The starting design was a 65-residue minibinder of three helices, set against a DUF3102 domain-containing protein from Akkermansia glycaniphila. Every structure here was predicted, and every verdict on binding was computed from those structures rather than measured.

Target sequence: MTYHNSDLPDARIDYVNHLHEQVQQMAVRTWQMAVVLGHTLREINVQCKHGEWGKLFKNSRSKSNAKLISHFNFGEKQAGNYMAVYDAAVEAAKRISEERAAAVMQMLATRPGQDFYQALGEISQASTIKEFLAEVVDDSESRGAKHSKANMRDAMEEAHNAPVVSEQDAQRDAANLVTMMGEFVEKLAPLCSRSFNKAIADQFRSYSKRLDAIGYKQA

Starting binder sequence: SEIEERIARINEILFSIFVVQVKNPESFTKEAQNKLRDTRYRLRDGEASLQEVVDDLEEVLESML

Predicted complex (target, then binder):
Amino acid sequence: MTYHNSDLPDARIDYVNHLHEQVQQMAVRTWQMAVVLGHTLREINVQCKHGEWGKLFKNSRSKSNAKLISHFNFGEKQAGNYMAVYDAAVEAAKRISEERAAAVMQMLATRPGQDFYQALGEISQASTIKEFLAEVVDDSESRGAKHSKANMRDAMEEAHNAPVVSEQDAQRDAANLVTMMGEFVEKLAPLCSRSFNKAIADQFRSYSKRLDAIGYKQA
Amino acid sequence: SEIEERIARINEILFSIFVVQVKNPESFTKEAQNKLRDTRYRLRDGEASLQEVVDDLEEVLESML
């Protein structure tokens, strides 16, 4: 059935929303879950008739969204970003071999298991969506790949915008931030009671202990 | 007091910014640094209330997450 009626239940939409929530809740985004998400979104997209795709998104202008049994809990731009991660995974697998790409596609056609995630780990050691997309984009530029590169760049930029920071720059920024924190305390102390200022000093002592417990070199 | 509550909140947010920067130095962008510095100057010059300082610092922290 190529027709998708947005008034009927579609378990794939519920599955997509579940994966999206897991991606949103992770401290570090994993590109591997985004591959499954993007693949499922592509399957739904190709089955949509004209105009149906946009109606699946919660913030669509269409009032028919209020009557949907299921719709995506995120925007169309985010869906495009997930599909770009899927496209990147297929491209990266093909760069290894057509056999590797076929194997990944077969595993995506069934419920992903441990074997699927292990196979993706052989394609790339990246941890995050941004790391993975950057790896694929850089390799694409050396190979002259054309139509998927723009979508991957957009997804990479939306995932993270922070530049790489050297250890020396990070240490300087930390020292400057400590100096600024001292200046805030110094400016505000005259507005506070003596006992409150003592409590703040005790709190900074506690902060120092918490920093030791966190560790500065967690990567 | 309400003043002291705002100041305690300011200190808590500043520490959170520091922790996030330590864990992820890339999050402390030039824009975040500039906003923090501007907030400090506005407070120093009497151009911001304590609640405005809290709001600005929360915005800095949110941009880093």

The binder lay with its first two helices along a largely hydrophobic, helical face of the target. From helix 1, Ile7, Ile10, Leu14, Ile17 and Phe18 covered a strip of the target that included Leu177, Met181, Phe184, Leu188 and Phe196. At either end, the binder's Glu4 hydrogen-bonded to target Ser193 and its Gln21 to the backbone of target Ala170. The following loop reached the target around Pro163, and helix 2 contributed Leu36, Leu43 and a salt bridge from Arg40 to target Glu183. Each trial mutated the best design so far, which I call the baseline.

In the first trial, E12Q likely left complex formation unaffected. The binder's Glu12, in helix 1, had only grazed target Tyr207, and the glutamine found no lasting partner, although binder Leu57 now met target Phe184. A charge with so little to do at the interface was apparently dispensable. The baseline did not change.

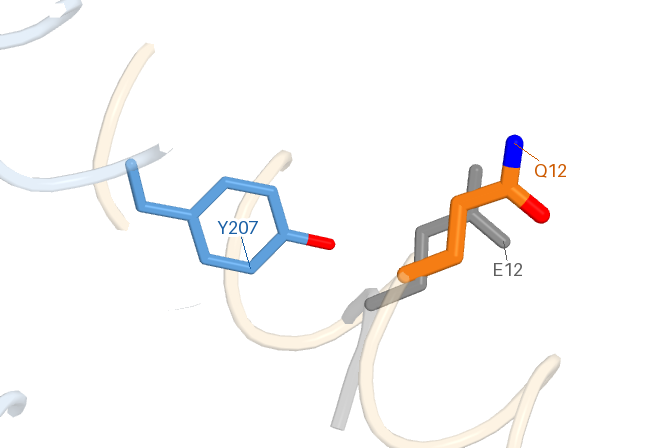
E12Q beside target Tyr207, with the old side chain in gray, the new one in orange and the target's residues in blue. Throughout, dashed lines are the polar contacts of just the one model drawn; the text counts only contacts that most of the models share.

With A8I+N11T in place, predicted binding was weaker than for the baseline. In helix 1, Ala8 had rested against target Phe196, while Asn11 lightly brushed target Val185, Ile200 and Tyr207. The variant could not be placed reliably, so there were no new contacts to read. Both replacements branch at the beta carbon, which can be awkward in a tightly fitted helix, but either could have been responsible. The pair was dropped.

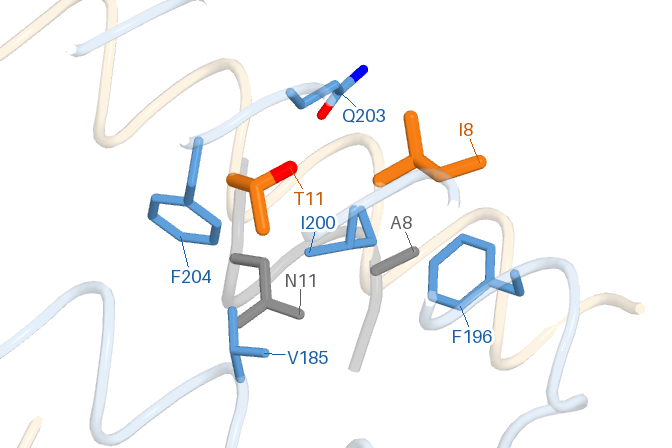
A8I+N11T among target Val185, Phe196, Ile200, Gln203 and Phe204.

The thing to know about L43Q is that it greatly weakened the predicted interaction. Leu43, in binder helix 2, had sat against target Phe184, Lys187 and Leu188, and with glutamine the model no longer settled on a binding mode. An amide is costly to bury without hydrogen-bonding partners, and this mostly greasy patch probably offered none. Leucine stayed.

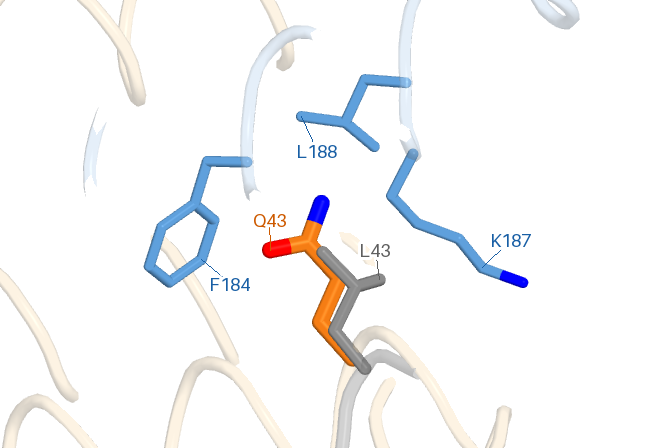
L43Q with target Phe184, Lys187 and Leu188, the variant superimposed on the earlier design's pose.

Variant E5R had about the same predicted affinity as the baseline. Neither glutamate nor arginine at this helix 1 position held a steady contact with the target. The binder shifted somewhat, but reversing a charge with no partner seemed to matter little, and the mutation was not kept.

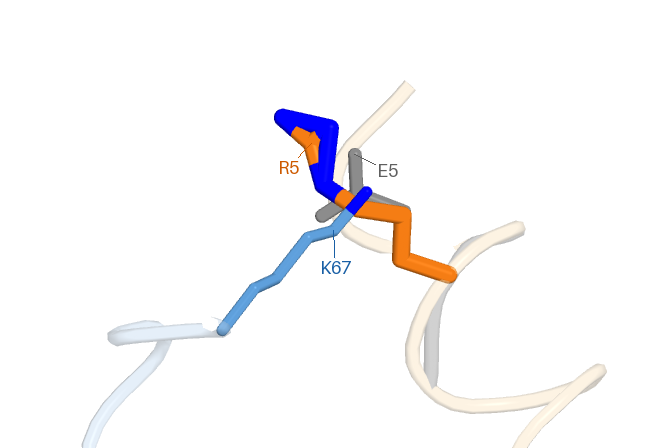
E5R near target Lys67, with the old binder superimposed on the new pose.

E26Q likely favored complex formation. Glu26, in the loop after binder helix 1, had leaned on target Ala162 and Pro163, whereas the glutamine made a hydrogen bond to the Pro163 backbone. An amide can donate to a backbone carbonyl, which a charged carboxylate cannot, and that plausibly explained the gain. This variant became the baseline.

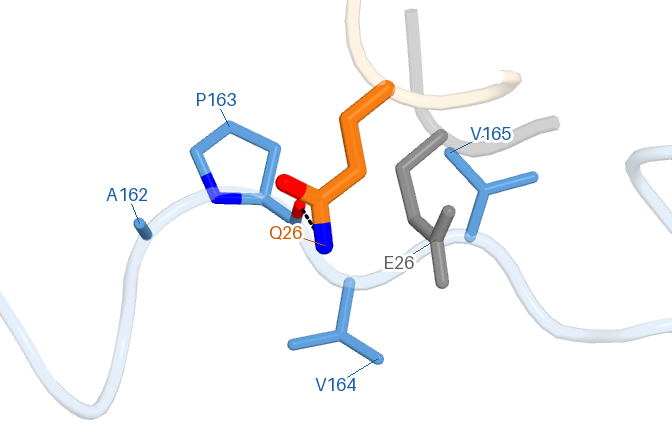
E26Q alongside target Ala162, Pro163, Val164 and Val165.

Once N11A was in place, modelled binding was far weaker than for the baseline. The binder's Asn11 had made only glancing contact with target Val185, Ile200 and Tyr207, yet cutting it back to a methyl group left no trustworthy complex. Such light contacts did not explain so large a loss. Possibly the side chain filled space that alanine left empty, which would also fit the earlier result with the shorter threonine. Asparagine was retained.

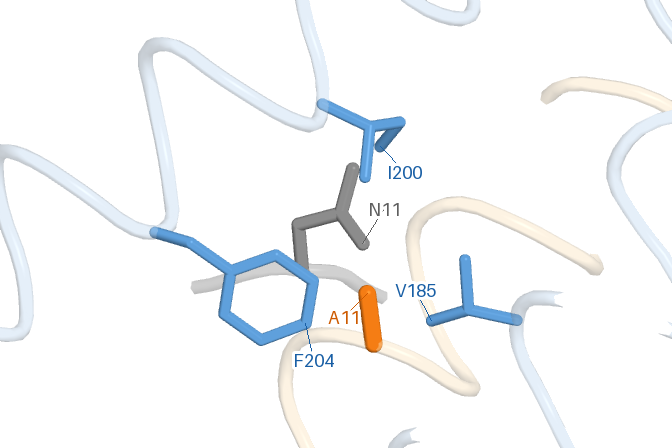
N11A facing target Val185, Ile200 and Phe204.

V19D+V22M strengthened the predicted interaction. Near the end of helix 1, Val19 had just reached target Ile214, and Asp19 instead hydrogen-bonded through its backbone to target Tyr207. Position 22 had no steady contact as either valine or methionine. Elsewhere, binder Asn11 settled against target Ile200, Phe15 against Phe204 and Phe18 against Tyr207, while binder Phe28 left target Asp173. The gain may have come from a closer seating of the helix, and could not be assigned to one mutation. Both were carried forward.

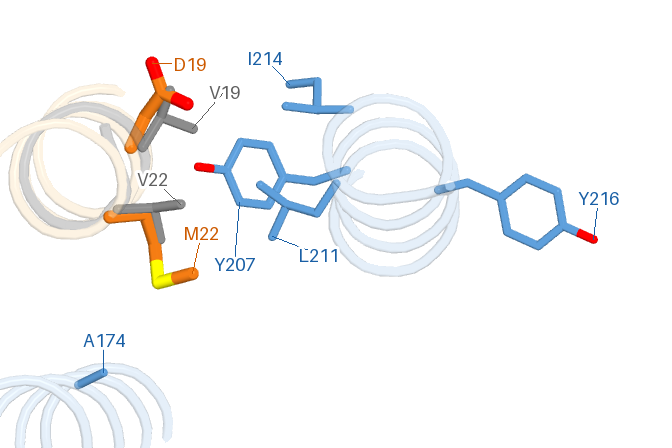
V19D+V22M with target Ala174, Tyr207, Leu211, Ile214 and Tyr216.

For variant Q21Y, predicted affinity was far lower than the baseline's. Gln21, in binder helix 1, had hydrogen-bonded to the backbone of target Ala170 and lain against Ala174. The tyrosine variant yielded no dependable arrangement. A rigid phenol ring could hardly reproduce the geometry of that bond, and may have been hard to accommodate so close to the target helix. It was discarded.

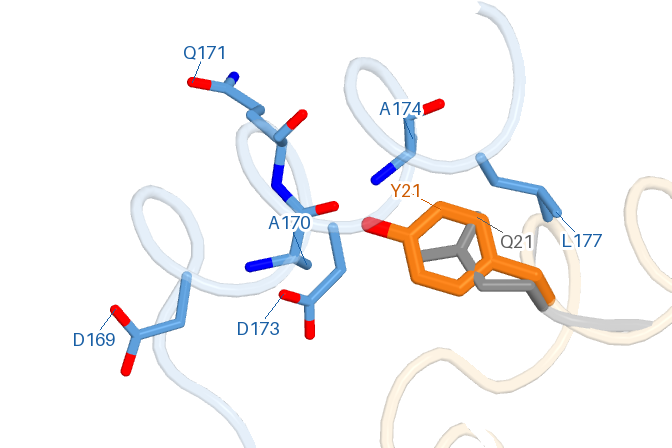
Q21Y with target Asp169, Ala170, Gln171, Asp173, Ala174 and Leu177, the variant superimposed on the earlier design's pose.

I7F+Q33W likely disfavored complex formation. Ile7 in helix 1 had nestled among target Leu188, Leu191, Cys192 and Phe196. Phenylalanine gave up Leu191 and reached toward Val185, Ala189 and Ile200. In helix 2, Gln33 had hydrogen-bonded to target Asp173, and tryptophan traded that bond for contact with Asn176 and Met180. The neighbours rearranged too: binder Ile10 moved from target Leu188 to Phe184, and binder Phe18 lost target Met181. The added bulk may have disturbed the existing fit, though the two mutations could not be separated. Neither was kept.

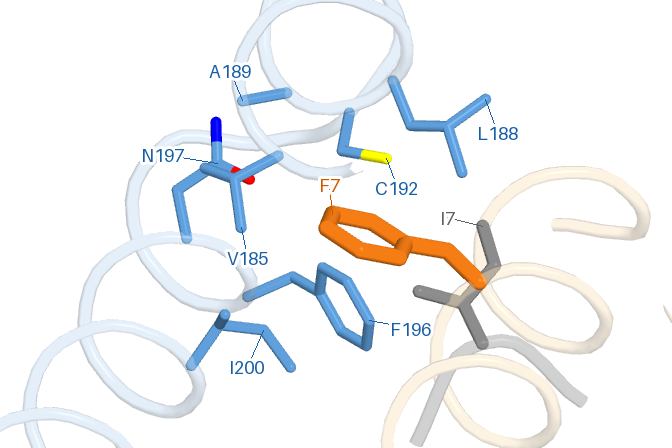
I7F among target Val185, Leu188, Ala189, Cys192, Phe196, Asn197 and Ile200.

With R40S in place, predicted binding was about the same as for the baseline. Arg40 in binder helix 2 had stretched over target Met180, Glu183 and Phe184, forming a salt bridge with the glutamate. Serine still touched Phe184 and hydrogen-bonded to Glu183. Salt bridges often give little net benefit once the cost of shedding water is paid, so a small polar group may have sufficed. The baseline kept its arginine.

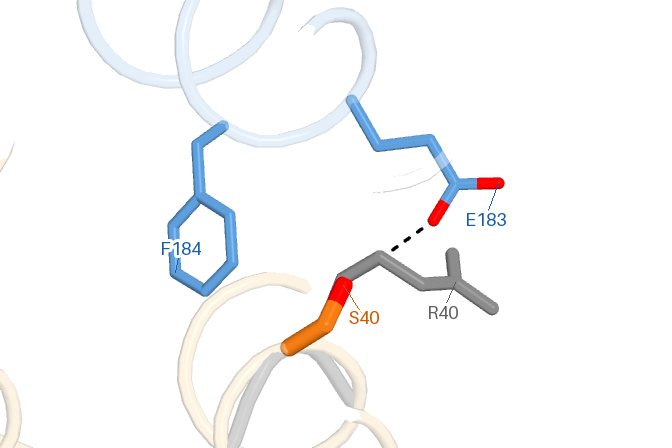
R40S beside target Glu183 and Phe184, with the old binder superimposed on the new pose.

What mattered about I7V+L14K was that it sharply weakened the predicted interaction. Binder Ile7 had occupied the patch around target Leu188 and Phe196, and Leu14 had covered target Met181 and Phe184. With both changed, no convincing complex emerged. I would suspect the lysine, which put a charge into the middle of the hydrophobic strip, but valine also removed some nonpolar surface, and the trial did not distinguish them. The baseline stood.

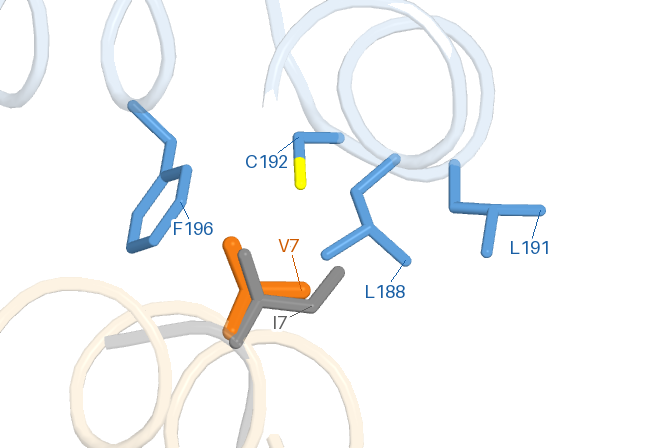
I7V with target Leu188, Leu191, Cys192 and Phe196, the variant superimposed on the earlier design's pose.

Variant L57Q fell far below the baseline in predicted affinity. Leu57, in binder helix 3, had touched target Phe184, and the glutamine variant had no well-defined position on the target. As with L43Q, a polar group had replaced a leucine beside that aromatic ring. The leucine may also have helped hold the binder's own helices together. It was left in place.

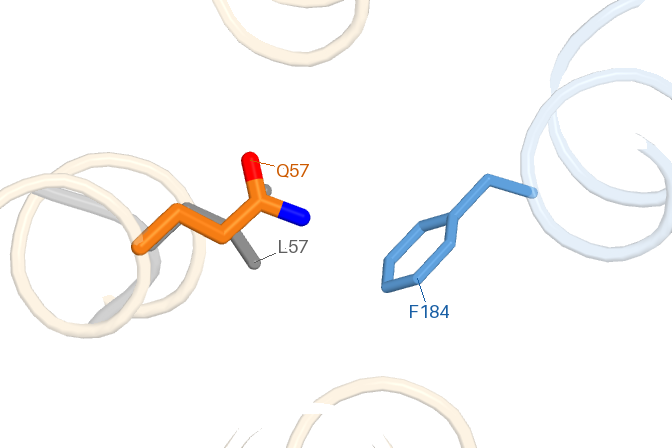
L57Q near target Phe184, the variant superimposed on the earlier design's pose.

E62F likely favored formation of the complex. Glu62, near the end of binder helix 3, had had no steady partner. Phenylalanine lodged among target Gln78, Asn81, Tyr82, Val85, Ile129 and Leu133, a different region from the original strip. The pose shifted, bringing binder Arg9 onto target Phe74, Asp55 onto Lys77, and Glu58 into a hydrogen bond with the Gly75 backbone. The ring seemed to anchor a second binding surface, whose nonpolar side chains would suit it much better than a carboxylate. This became the new baseline.

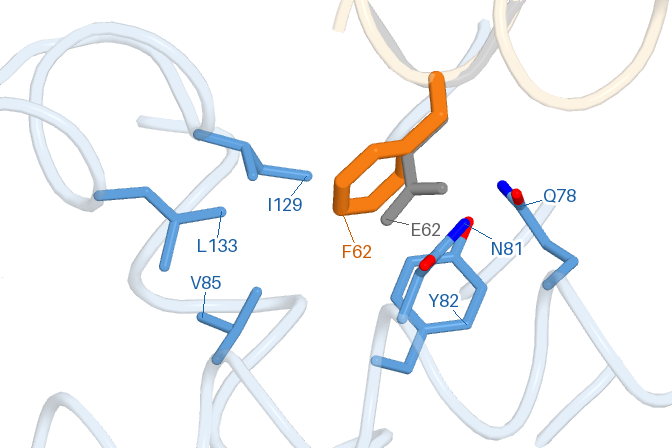
E62F among target Gln78, Asn81, Tyr82, Val85, Ile129 and Leu133, with the old binder superimposed on the new pose.

With N11F introduced, computed binding stayed close to the baseline's. The binder's Asn11 had been touching target Ile200, and the ring extended that contact to Phe184, Val185, Leu188 and Phe204. Binder Glu5 picked up target Asn59, but Phe18 lost target Met181. There was evidently room for a large side chain, although what it gained may have been offset along the helix. Position 11 thus seemed to tolerate growth better than trimming. The mutation was not adopted.

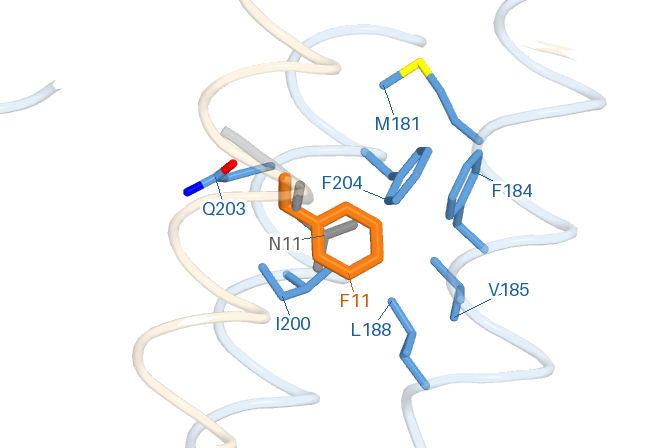
N11F surrounded by target Met181, Phe184, Val185, Leu188, Ile200, Gln203 and Phe204.

The combination D19A+K23R strengthened the modelled interaction. By this stage binder Asp19 had a hydrogen bond to target Tyr207 and a salt bridge to Arg210, and alanine gave up both. At the tip of helix 1, Lys23 had touched target Met26, whereas arginine hydrogen-bonded to the backbone of target Gln24 and lay along Gln25. Further hydrogen bonds appeared between binder Arg9 and the backbone of target Phe57, and between binder Glu58 and target Gln78. The aspartate's bonds were therefore not essential, but the gain could have come from arginine's richer hydrogen bonding, alanine's preference for helices, or both. The pair entered the baseline.

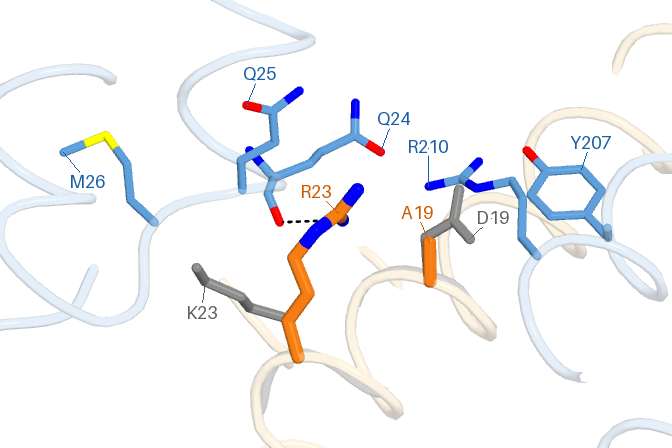
D19A+K23R with target Gln24, Gln25, Met26, Tyr207 and Arg210.

Variant E5R, tried on this newer baseline, had lower predicted affinity. Binder Glu5 now touched target Asn59, and arginine did too. Binder Phe62 gained target Tyr82, but Arg9 lost its bond to the target Phe57 backbone, and Glu58 lost its contact with target Gly75 and a bond to Gln78. The same mutation had been harmless when position 5 had no partner. Now that it was part of the interface, it apparently unsettled the surrounding polar network. Glutamate stayed.

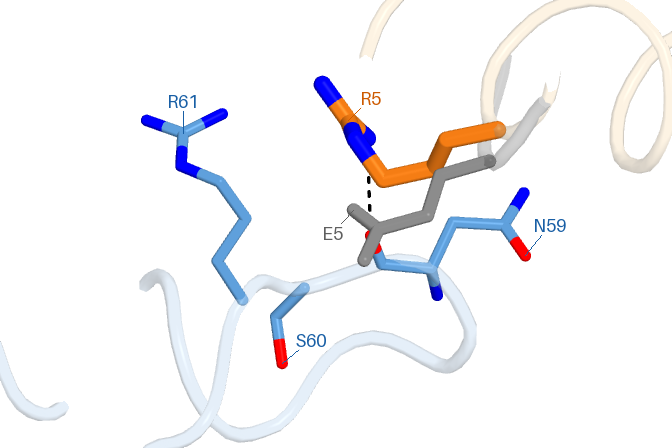
E5R beside target Asn59, Ser60 and Arg61.

E5R+Q21F likely disfavored complex formation. Binder Arg5 left target Asn59 and only skimmed Lys58. Phe21 lay over target Ala170, Asp173, Ala174 and Leu177, but could not make the glutamine's hydrogen bond to the Ala170 backbone. Binder Glu12 gained a salt bridge to target Lys58, while binder Arg6 came close to the like-charged target Arg61, and bonds from binder Arg9 and Glu58 were again lost. Since E5R alone had already scored as weaker, the phenylalanine's own effect was unclear, except that it did not make up the loss. Both were dropped.

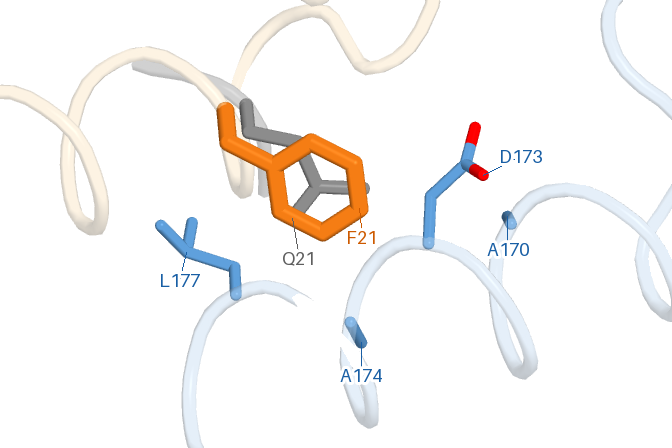
Q21F against target Ala170, Asp173, Ala174 and Leu177.

With I7V+L36I in place, predicted binding was weaker than for the baseline. Binder Val7 kept target Leu188, Cys192 and Phe196 but no longer reached Leu191. In helix 2, Ile36 kept the leucine's contact with target Met180 and added Phe184. Binder Ile17 lost target Leu177, and Glu58 lost its bonds to target Gln78. Even these conservative changes seemed to loosen the fit, with the share of each unknown, and they were not kept. The complex did remain well defined, which pointed to the lysine as the likelier cause of the larger loss with I7V+L14K.

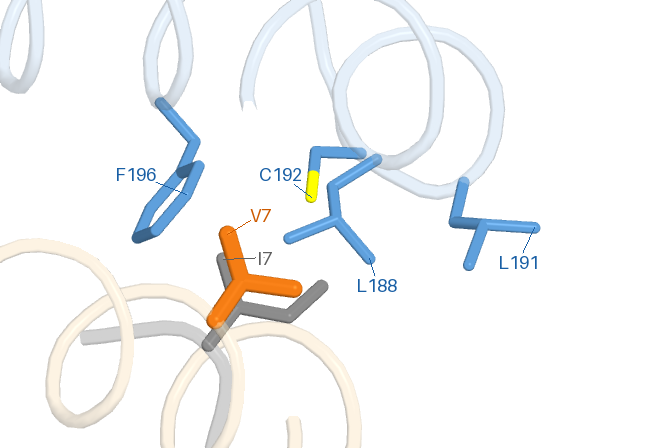
I7V among target Leu188, Leu191, Cys192 and Phe196.

The best design overall was the one produced by the D19A+K23R trial, and it differed from the start by V19A+V22M+K23R+E26Q+E62F. Its interface was predicted with confidence, and its computed binding was far better than the starting design's.

Final binder sequence: SEIEERIARINEILFSIFAVQMRNPQSFTKEAQNKLRDTRYRLRDGEASLQEVVDDLEEVLFSML

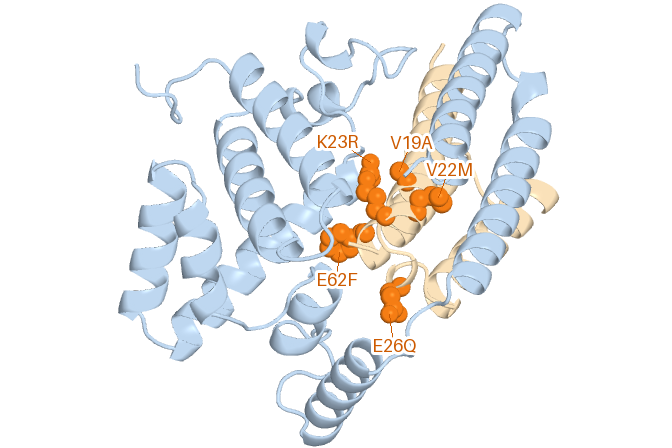
The whole final complex, with the target in pale blue, the binder in pale orange and the side chains that differ from the start as orange spheres.

For this target, the predictions favored a continuous hydrophobic cover over the strip from Leu177 to Phe196, supplied by binder Ile7, Leu14, Phe18, Leu43 and Leu57. The clearest evidence was for the leucines at 43 and 57, beside target Phe184. Isoleucine remained the best choice seen at 7, though it was only ever changed alongside another residue. The predictions also favored an aromatic ring at binder position 62, reaching the second patch at target Val85, Ile129 and Leu133. Around these anchors they favored hydrogen-bond donors facing the target's backbone: glutamine at 21 and 26, and possibly arginine at 23. Binder position 11 accepted asparagine or phenylalanine, and position 40 arginine or serine. The changes they disfavored were polar or charged groups in the hydrophobic strip, alanine at 11, tyrosine at 21, and arginine at 5 once that position had met the target.